# Editing a minibinder against a monooxygenase reductase component

The target is the 3-hydroxy-9,10-secoandrosta-1,3,5(10)-triene-9,17-dione monooxygenase reductase component from Anaerolineae, possibly one domain of it: MDAVNNETLKMVMRNWTSGVGVVTSSYQGERSGTTISSFASVSLDPPLVLFNLTGENATRMMIEQSGKFGVSMLAYDQHDLSEIFAGFGRRVEDRFAGLQTFTLKGGVPLLPDALAWLDCEVFQIVPLPGSSLIIGKVVDGKLGEYRCPLVYHNRAYVDIINDSACKGKIKSF

The starting binder has 64 residues: DLEELLAKLLDIFENYGPKSFEEFKELAKEYGGDKGVEILEDFRDTQNKDFESQLEEAYRKARR

The predicted pose of the binder on its target:
């Protein structure tokens, strides 16, 4: 059976909603980070998460070298961090410039003021056509101050606060 | 010509260094019109990660 064409897949996937995170790593005094939206929790025991990195990516290479990475889950007011770690800026060689990073047990730089953080060791890297699927074992985690998440939907950052106010419309389950 | 447009978009991204997606779209429209903007909007589809690597991959594919 033939695969779906690219345009149909893209149009369908615009209906899927995701959070936004930044994956970071460090190795031998260097650090790298890149924005992701393909993040998922896939096992509680062992505690596994995954994400996908497309193409040749400096952060993927550093993760392979170091065997570790961090995830900073972005809040609704951090779209600028998302753009910085997507590569925008004045040829910024150090995307971390001007940021007060911190570390958890694994020592990977984590971004300030996010919703939450994970510190991971690489569990497995699965090569795919045009990308790599990275599976990590979570070795540490921390919650930030609660506020609404940065949301990606239909090729855009969307603000769930403004439509229904995150504070006033999100039901507890 | 798709290859020429992608080479130009990559040059803008790397050498001009737009500060945001919106600024990049403005520059892309100036140099490539609606087609330039459509290419950038297409990168915003699901799995949008790093624009530099996306541009480099698209350019390599167009050259083949």
């Amino acid at each position: 059976m033939d695969a779906v064409n690219n345009e149909t897949l893209k149009m369908v996937m615009r209906n899927w909603t995701s959070g936004v995170g930044v994956v970071t790593s460090s190795y031998q005094g260097e650090r790298s980070g890149t924005t992701i939206s393909s993040f998922a929790s896939v096992s509680l025991d062992p505690p596994l998460v995954l994400f996908n990195l497309t193409g040749e990516n400096a952060t993927r290479m550093m993760i392979e070298q170091s065997g570790k990475f961090g995830v900073s889950m972005l809040a609704y007011d951090q779209h600028d961090l998302s753009e910085i770690f997507a590569g925008f800026g004045r040829r910024v060689e150090d995307r971390f410039a001007g940021l007060q990073t911190f570390t958890l047990k694994g020592g990977v730089p984590l971004l300030p003021d996010a919703l939450a953080w994970l510190d991971c060791e690489v569990f497995q890297i699965v090569p795919l056509p045009g990308s790599s699927l990275i599976i990590g074992k979570v070795v540490d985690g921390k919650l930030g101050e609660y506020r609404c998440p940065l949301v990606y939907h239909n090729r855009a950052y969307v603000d769930i606060i403004n439509d229904s106010a995150c504070k006033g419309k999100i039901k507890s389950f | 010509d798709l290859e020429e447009l992608l080479a130009k978009l990559l040059d803008i991204f790397e050498n001009y260094g737009p500060k945001s997606f919106e600024e990049f779209k403005e520059l892309a429209k100036e140099y490539g019109g609606d087609k330039g903007v459509e290419i950038l909007e297409d990168f915003r589809d699901t799995q949008n990660k790093d624009f530099e690597s996306q541009l480099e991959e698209a350019y390599r594919k167009a050259r083949r």

The target site includes a strand and loop at Thr34–Ser38, a stretch from Leu53 to Asn57, and an exposed patch around Phe88. Lys10, Arg91, Arg95 and Arg155 supply positive charge. All structures and binding effects here are computed by evaluating modelled interfaces, not measured.

Each trial edits the working design, the best binder so far, and is compared with it.

## Trial 1: E52K

Does E52K impair binding?

Prediction: Yes, severely. Binder Glu52, in helix 4, only grazes target Ala86, yet the lysine variant has no reliable pose. That contact does not explain the loss, though a positive charge may suit this arginine-rich site poorly. The working design stands.

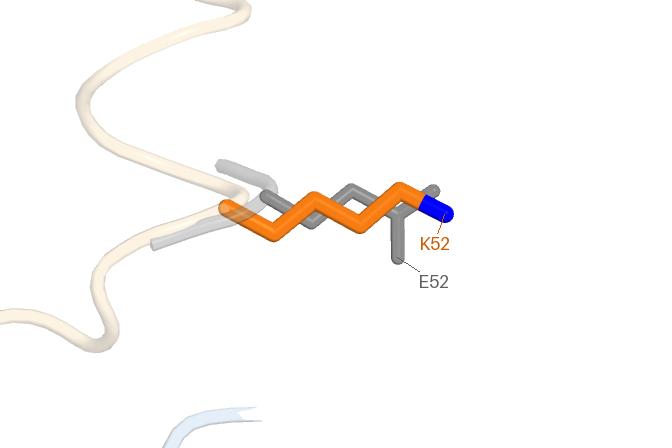
E52K overlaid on the earlier pose, with no target residue near enough to draw; close-ups show old side chains gray, new ones orange and target residues blue. These views use one predicted model apiece and draw its polar contacts as dashes; the text follows the consensus of the predictions, so the two can differ.

## Trial 2: F21N, F24Y, D42Q, D50E

Should we expect these edits to leave binding intact, or change it?

Prediction: Change it, much for the worse. In binder helix 2, Phe21 and Phe24 rest against target Phe88. Binder Asp42 lies near the like-charged target Glu7, and Asp50 forms a salt bridge with target Arg95. The variant does not dock convincingly and is dropped. More polar side chains may spoil the aromatic packing, but no edit is isolated.

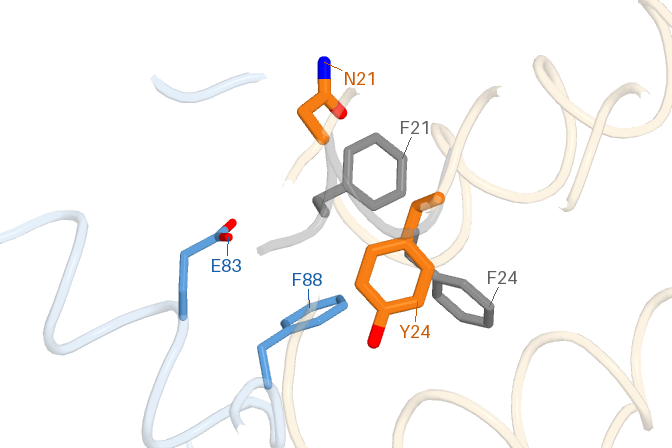
F21N and F24Y overlaid on the earlier pose, with target Glu83 and Phe88.

## Trial 3: D45S

Is binding gained or reduced with D45S?

Prediction: Greatly reduced. Binder Asp45, in helix 3, lies against target Lys10 and forms salt bridges with Arg14 and Arg155. With serine, the pose becomes uncertain, probably because a neutral hydroxyl cannot replace a carboxylate among these positive charges. Asp45 stays.

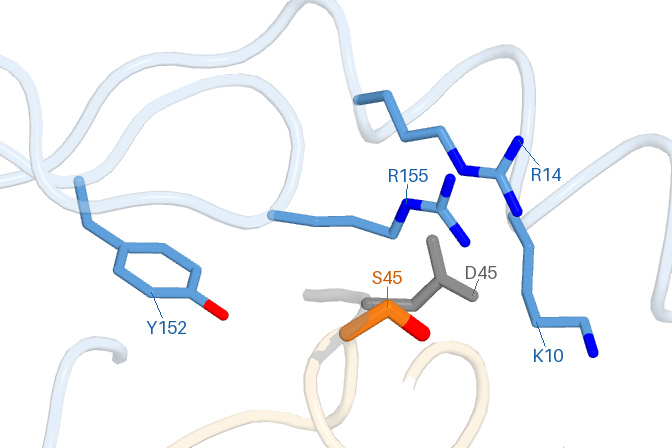
D45S overlaid on the earlier pose, with target Lys10, Arg14 and Arg155.

## Trial 4: K19M, D45Y, T46A, D50E

Do these edits make the binder bind better?

Prediction: No, it binds far worse. In the binder's loops, Lys19 brushes target Phe88 and Gly89, Thr46 has no steady partner, and Asp50 pairs with target Arg95. No dependable pose emerges, and the set is discarded. Losing Asp45's charge could suffice, though the other edits may contribute.

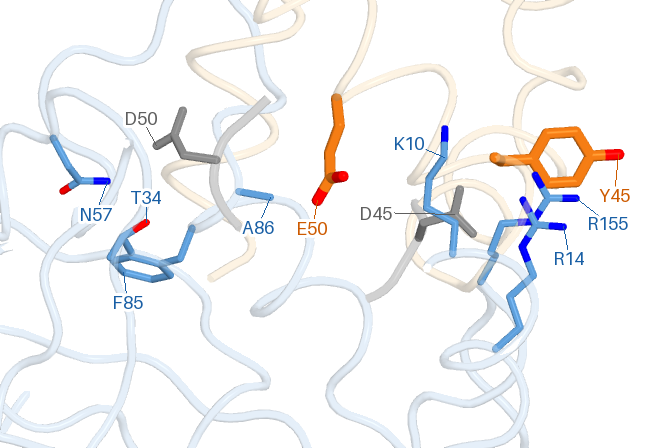
D45Y and D50E overlaid on the earlier pose, with target Lys10, Arg14, Thr34 and Arg155.

## Trial 5: K19Q, R44K, K49S, F51T

Do these edits favor or disfavor binding?

Prediction: They strongly disfavor it. Binder Lys19 and Lys49 make only glancing contacts. Arg44, in helix 3, has a backbone hydrogen bond to target Tyr152 and leans on Arg155. Binder Phe51, in helix 4, shares a backbone hydrogen bond with target Ala86 and packs against Phe88. The variant's placement is unreliable, perhaps because threonine cannot replace that ring. None is kept.

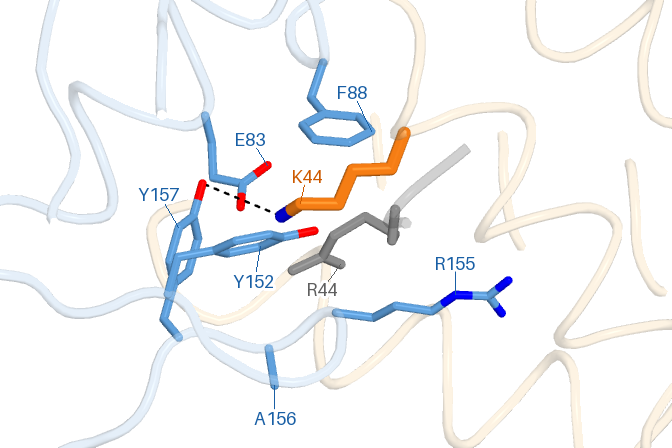
R44K with target Tyr152, Arg155 and Tyr157.

## Trial 6: P18K, F24M, K49L, F51S

Do these edits impair binding?

Prediction: Yes, binding is impaired. Binder Pro18, in a loop, shares a backbone hydrogen bond with target Gly89, while Lys49 skims target Thr35 and Ala86. The variant has no settled pose and is set aside. Removing two rings that meet target Phe88 is a plausible cause, as is losing proline's rigidity.

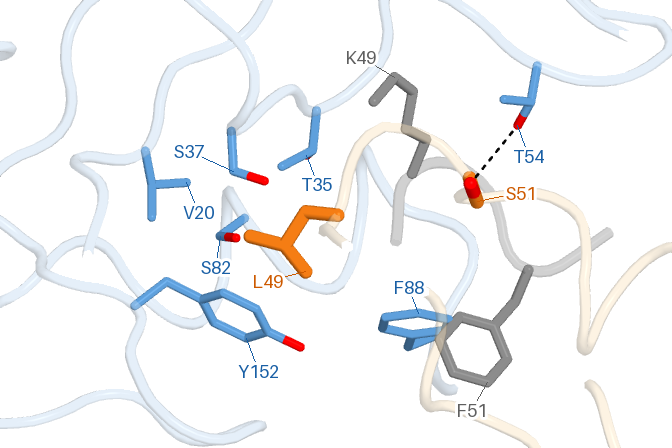
K49L and F51S with target Thr35, Ser37, Phe88 and Tyr152.

## Trial 7: K19W, D50W

Should we expect this pair to leave binding intact, or change it?

Prediction: Change it, sharply for the worse. Binder Lys19 contributes little contact, but replacing Asp50 removes the charge that pairs with target Arg95. That loss, or two bulky rings in the binder's loops, may explain why no trustworthy pose appears. Neither edit is kept.

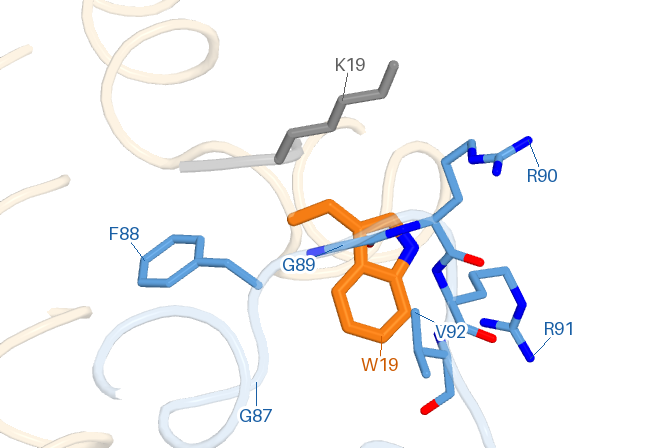
K19W overlaid on the earlier pose, with target Phe88, Gly89 and Arg91.

## Trial 8: F24V

Is binding gained or reduced with F24V?

Prediction: Reduced. Binder Phe24 packs against target Phe88, and valine leaves the docking in doubt. Valine is hydrophobic too, so the ring's reach and flat surface probably matter, consistent with the setbacks in the sets containing tyrosine or methionine here. Phe24 stays.

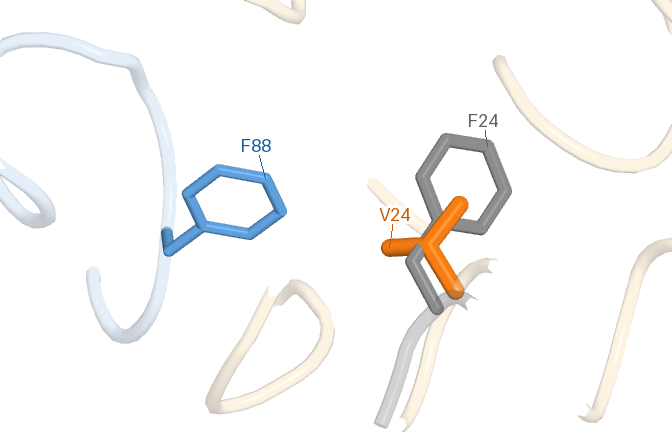
F24V with target Phe88.

## Trial 9: G17D, S20A, D42T, D45F

Do these edits make the binder bind better?

Prediction: No, it binds much worse. Binder loop residues Gly17 and Ser20 lightly touch the target around Phe88 and Gly89, and Asp42 sits near target Glu7. The variant cannot be placed with confidence and is dropped. Phenylalanine cannot make Asp45's salt bridges, a likely but not isolated cause.

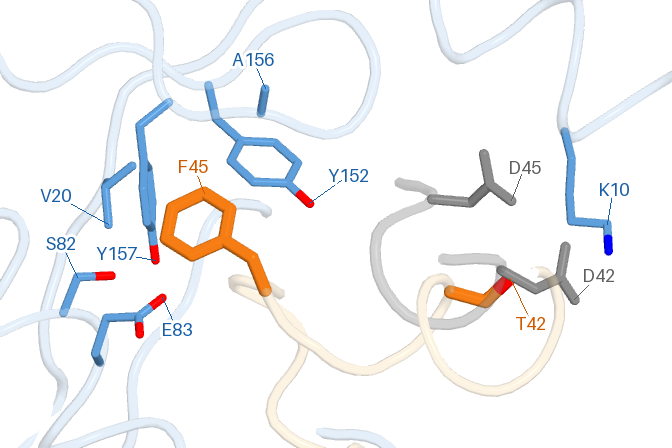
D45F and D42T overlaid on the earlier pose, with target Lys10, Tyr152 and Tyr157.

## Trial 10: F13I, E14K, S20G, D45G

Do these edits favor or disfavor binding?

Prediction: They heavily disfavor it. In binder helix 1, Phe13 covers target Gly87 and Phe88, and Glu14 grazes Arg91; binder Ser20 makes little contact. No credible pose remains. The set removes both a ring and Asp45's charge, and either could be responsible. The working design is unchanged.

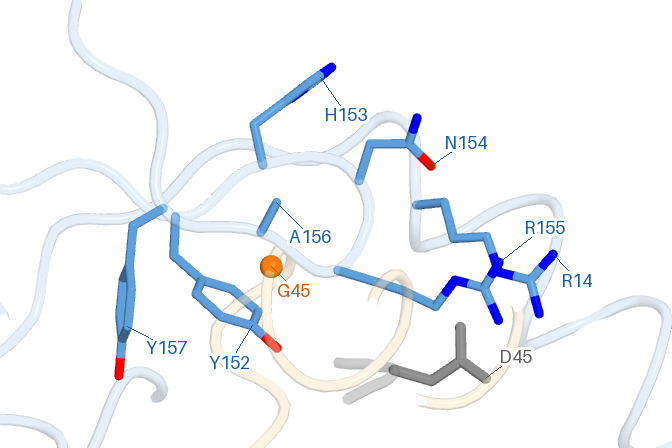
D45G overlaid on the earlier pose, with target Arg14, Tyr152 and Arg155.

## Trial 11: R44L, K49H

Does this pair impair binding?

Prediction: No, binding is left about intact. Binder Leu44 keeps arginine's backbone hydrogen bond to target Tyr152 and its packing on Arg155, suggesting those contacts need no charge. Unlike the glancing Lys49, binder His49 nestles against target Thr35, Ile36, Ser37 and Tyr152, hydrogen bonding to Ser37 and the Thr35 backbone. Binder Gln47 also gains a backbone bond to target Ser37. These additions bring no clear benefit, so the pair is not adopted.

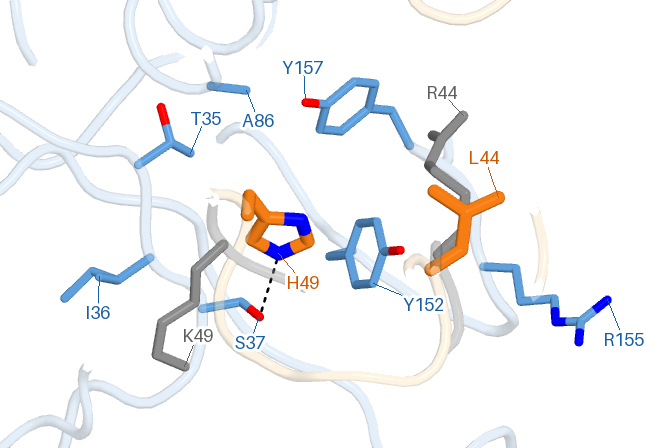
K49H and R44L with target Thr35, Ser37, Tyr152 and Arg155.

## Trial 12: G17E, Q47G, N48D, E56K

Should we expect these edits to leave binding intact, or change it?

Prediction: Change it, for the better. Binder Asn48 has no steady partner, whereas Asp48 packs against target Leu53 and Thr54 and hydrogen bonds to Asn57 and to Thr54's side chain and backbone. Binder Gly47 turns glutamine's faint contact into a backbone bond with target Ser37, and Lys49 gains one with Thr35. Glycine's flexibility may let this loop settle where the carboxylate can accept hydrogen bonds.

Binder Lys56, in helix 4, newly meets target Glu56, while binder Glu17 only brushes target Val92. The credit cannot be divided, and all four edits enter the working design.

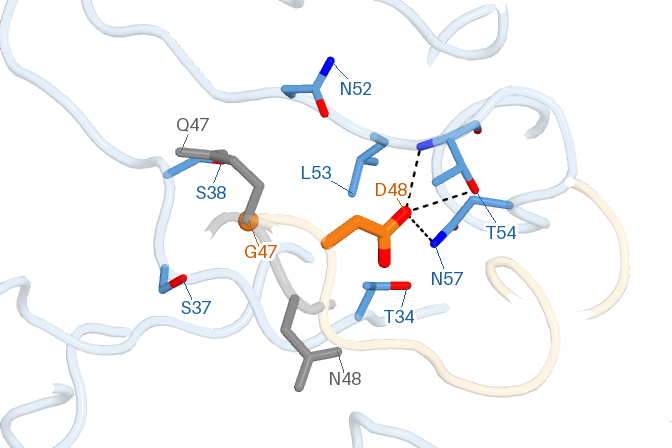
N48D and Q47G, with the old binder overlaid on the new pose, beside target Ser37, Leu53, Thr54 and Asn57.

## Trial 13: E14F, D50A, S53T, E57K

Is binding gained or reduced with these edits?

Prediction: Greatly reduced. Binder Ala50 loses the salt bridge to target Arg95, and Phe14 loses a faint contact with Arg91. In helix 4, Thr53 meets target Glu56 instead of Asn57. Binder Lys57 removes a like-charge pairing with target Glu56 but loosens the contact with Gly130, and binder Lys56 loses its packing. The missing salt bridge is one plausible cause among several. None is kept.

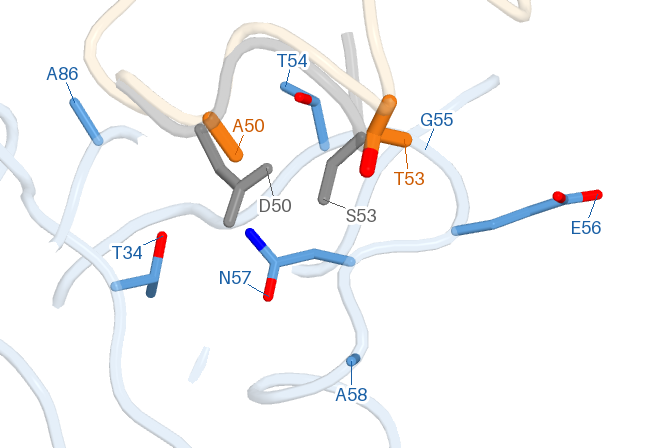
D50A and S53T with target Thr34, Glu56, Asn57 and Ala86.

## Trial 14: S53A

Does S53A make the binder bind better?

Prediction: Yes, binding goes up. Binder Ala53 packs against target Asn57, as serine does. Nearby, binder Asp50 gains packing and a hydrogen bond with target Thr34, and binder Glu57 comes to rest on target Glu56. Small and helix-favoring, alanine may seat helix 4 better than serine or threonine. S53A joins the working design.

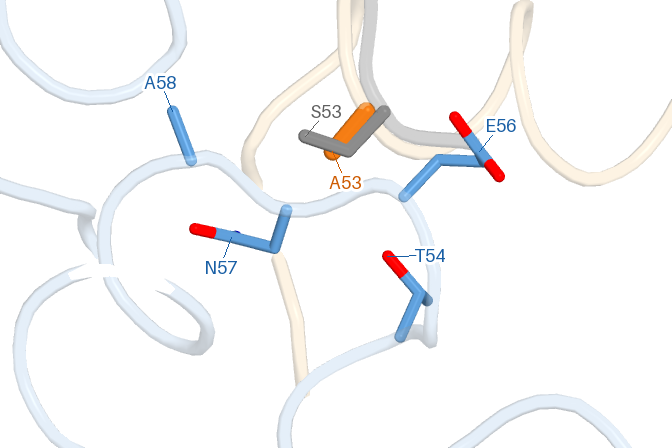
S53A with target Thr54, Glu56 and Asn57.

## Trial 15: E17Y, D42S, D48N, E52Q

Do these edits favor or disfavor binding?

Prediction: They strongly disfavor it. In the working design as now modelled, binder Glu17, Asp42 and Glu52 form salt bridges with target Arg91, Lys10 and Arg95, respectively, while Asp48 bonds to target Thr54 and Asn57. Removing all four negative charges leaves no reliable pose, presumably through lost pairing with this positive site. The set is dropped.

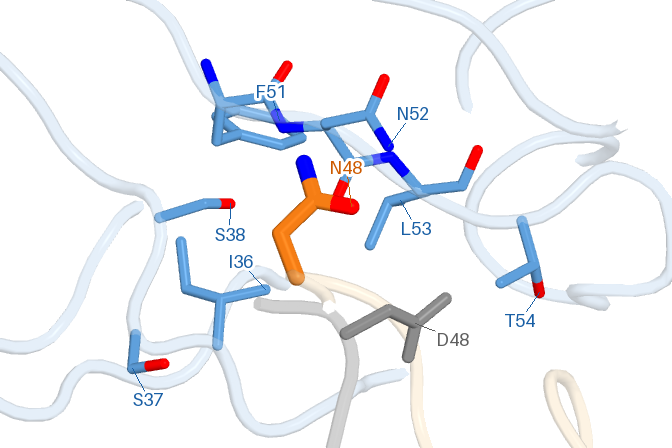
D48N overlaid on the earlier pose, with target Ser37, Leu53 and Thr54.

## Trial 16: K49H, K61E

Does this pair impair binding?

Prediction: No, it improves binding. Binder His49 keeps lysine's hydrogen bonds to target Thr35 and Ser37 and its packing on Thr35, Ile36 and Tyr152, and adds packing on Ser37. Binder position 61, in helix 4, has no steady contact before or after. Binder Asp42 and Asp45 gain salt bridges with target Arg155. The ring's fit or a more negative binder could help; neither is isolated, and histidine brings no net gain in trial 11. Both edits are carried forward.

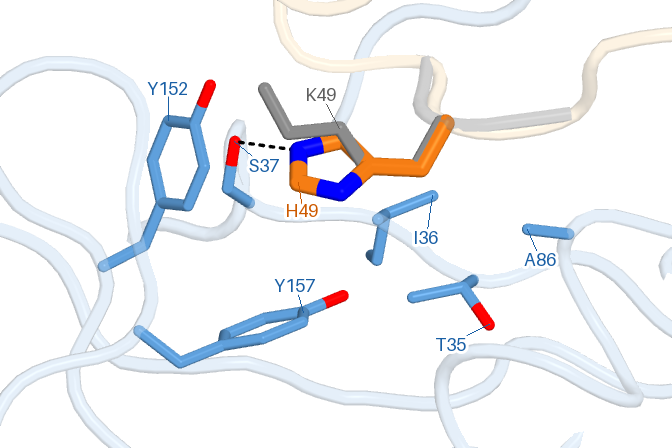
K49H with target Thr35, Ile36, Ser37 and Tyr152.

## Trial 17: E52Q

Should we expect E52Q to leave binding intact, or change it?

Prediction: Leave it about intact. Binder Glu52 now packs against target Val92, whereas glutamine only skims Ala86, Val92 and Arg95. Binder Asp42 loses its salt bridge to target Arg155. Negative charge at position 52 therefore seems dispensable here, although lysine fares badly in the starting design. Glu52 stays.

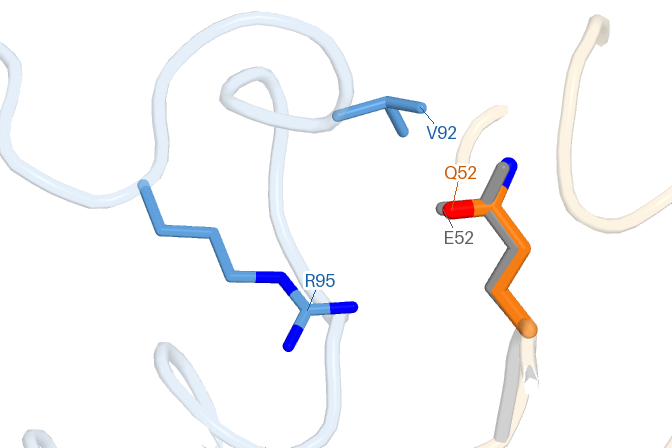
E52Q with target Val92 and Arg95.

## The resulting design

The best design comes from trial 16 and carries G17E, Q47G, N48D, K49H, S53A, E56K and K61E. Its interface is modelled with confidence, and it is predicted to bind far better than the start.

Its sequence is: DLEELLAKLLDIFENYEPKSFEEFKELAKEYGGDKGVEILEDFRDTGDHDFEAQLKEAYREARR

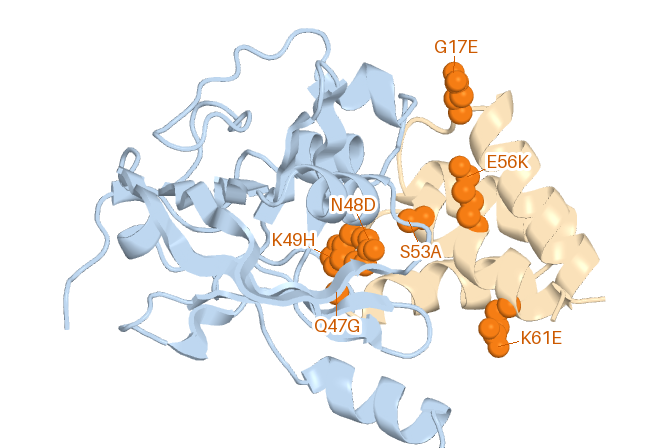
The whole final complex, with the target pale blue, the binder pale orange and side chains that differ from the start as orange spheres.

## What this target wants

The predictions favor aromatic packing around target Phe88, supplied by binder Phe13, Phe21, Phe24 and Phe51; only Phe24 is tested alone. They also favor acidic side chains facing the target's positive charges. Binder Asp45, by target Lys10 and Arg155, has the clearest support. Binder Glu17 pairs with target Arg91, Asp42 with Lys10 and Arg155, and Asp50 with Arg95.

In the binder's loop, the favored combination is flexible Gly47 against target Ser37, hydrogen-bonding Asp48 against Thr54 and Asn57, and His49 along Thr35–Ser37, though these arrive in grouped edits. In helix 4, a small alanine at 53 helps on its own, and Lys56 complements target Glu56.

The predictions argue against removing Asp45's charge, shrinking Phe24, placing lysine at 52 or stripping several interface acids at once. Every set that replaces Asp50 also fares badly, even with glutamate, so that position is best left alone.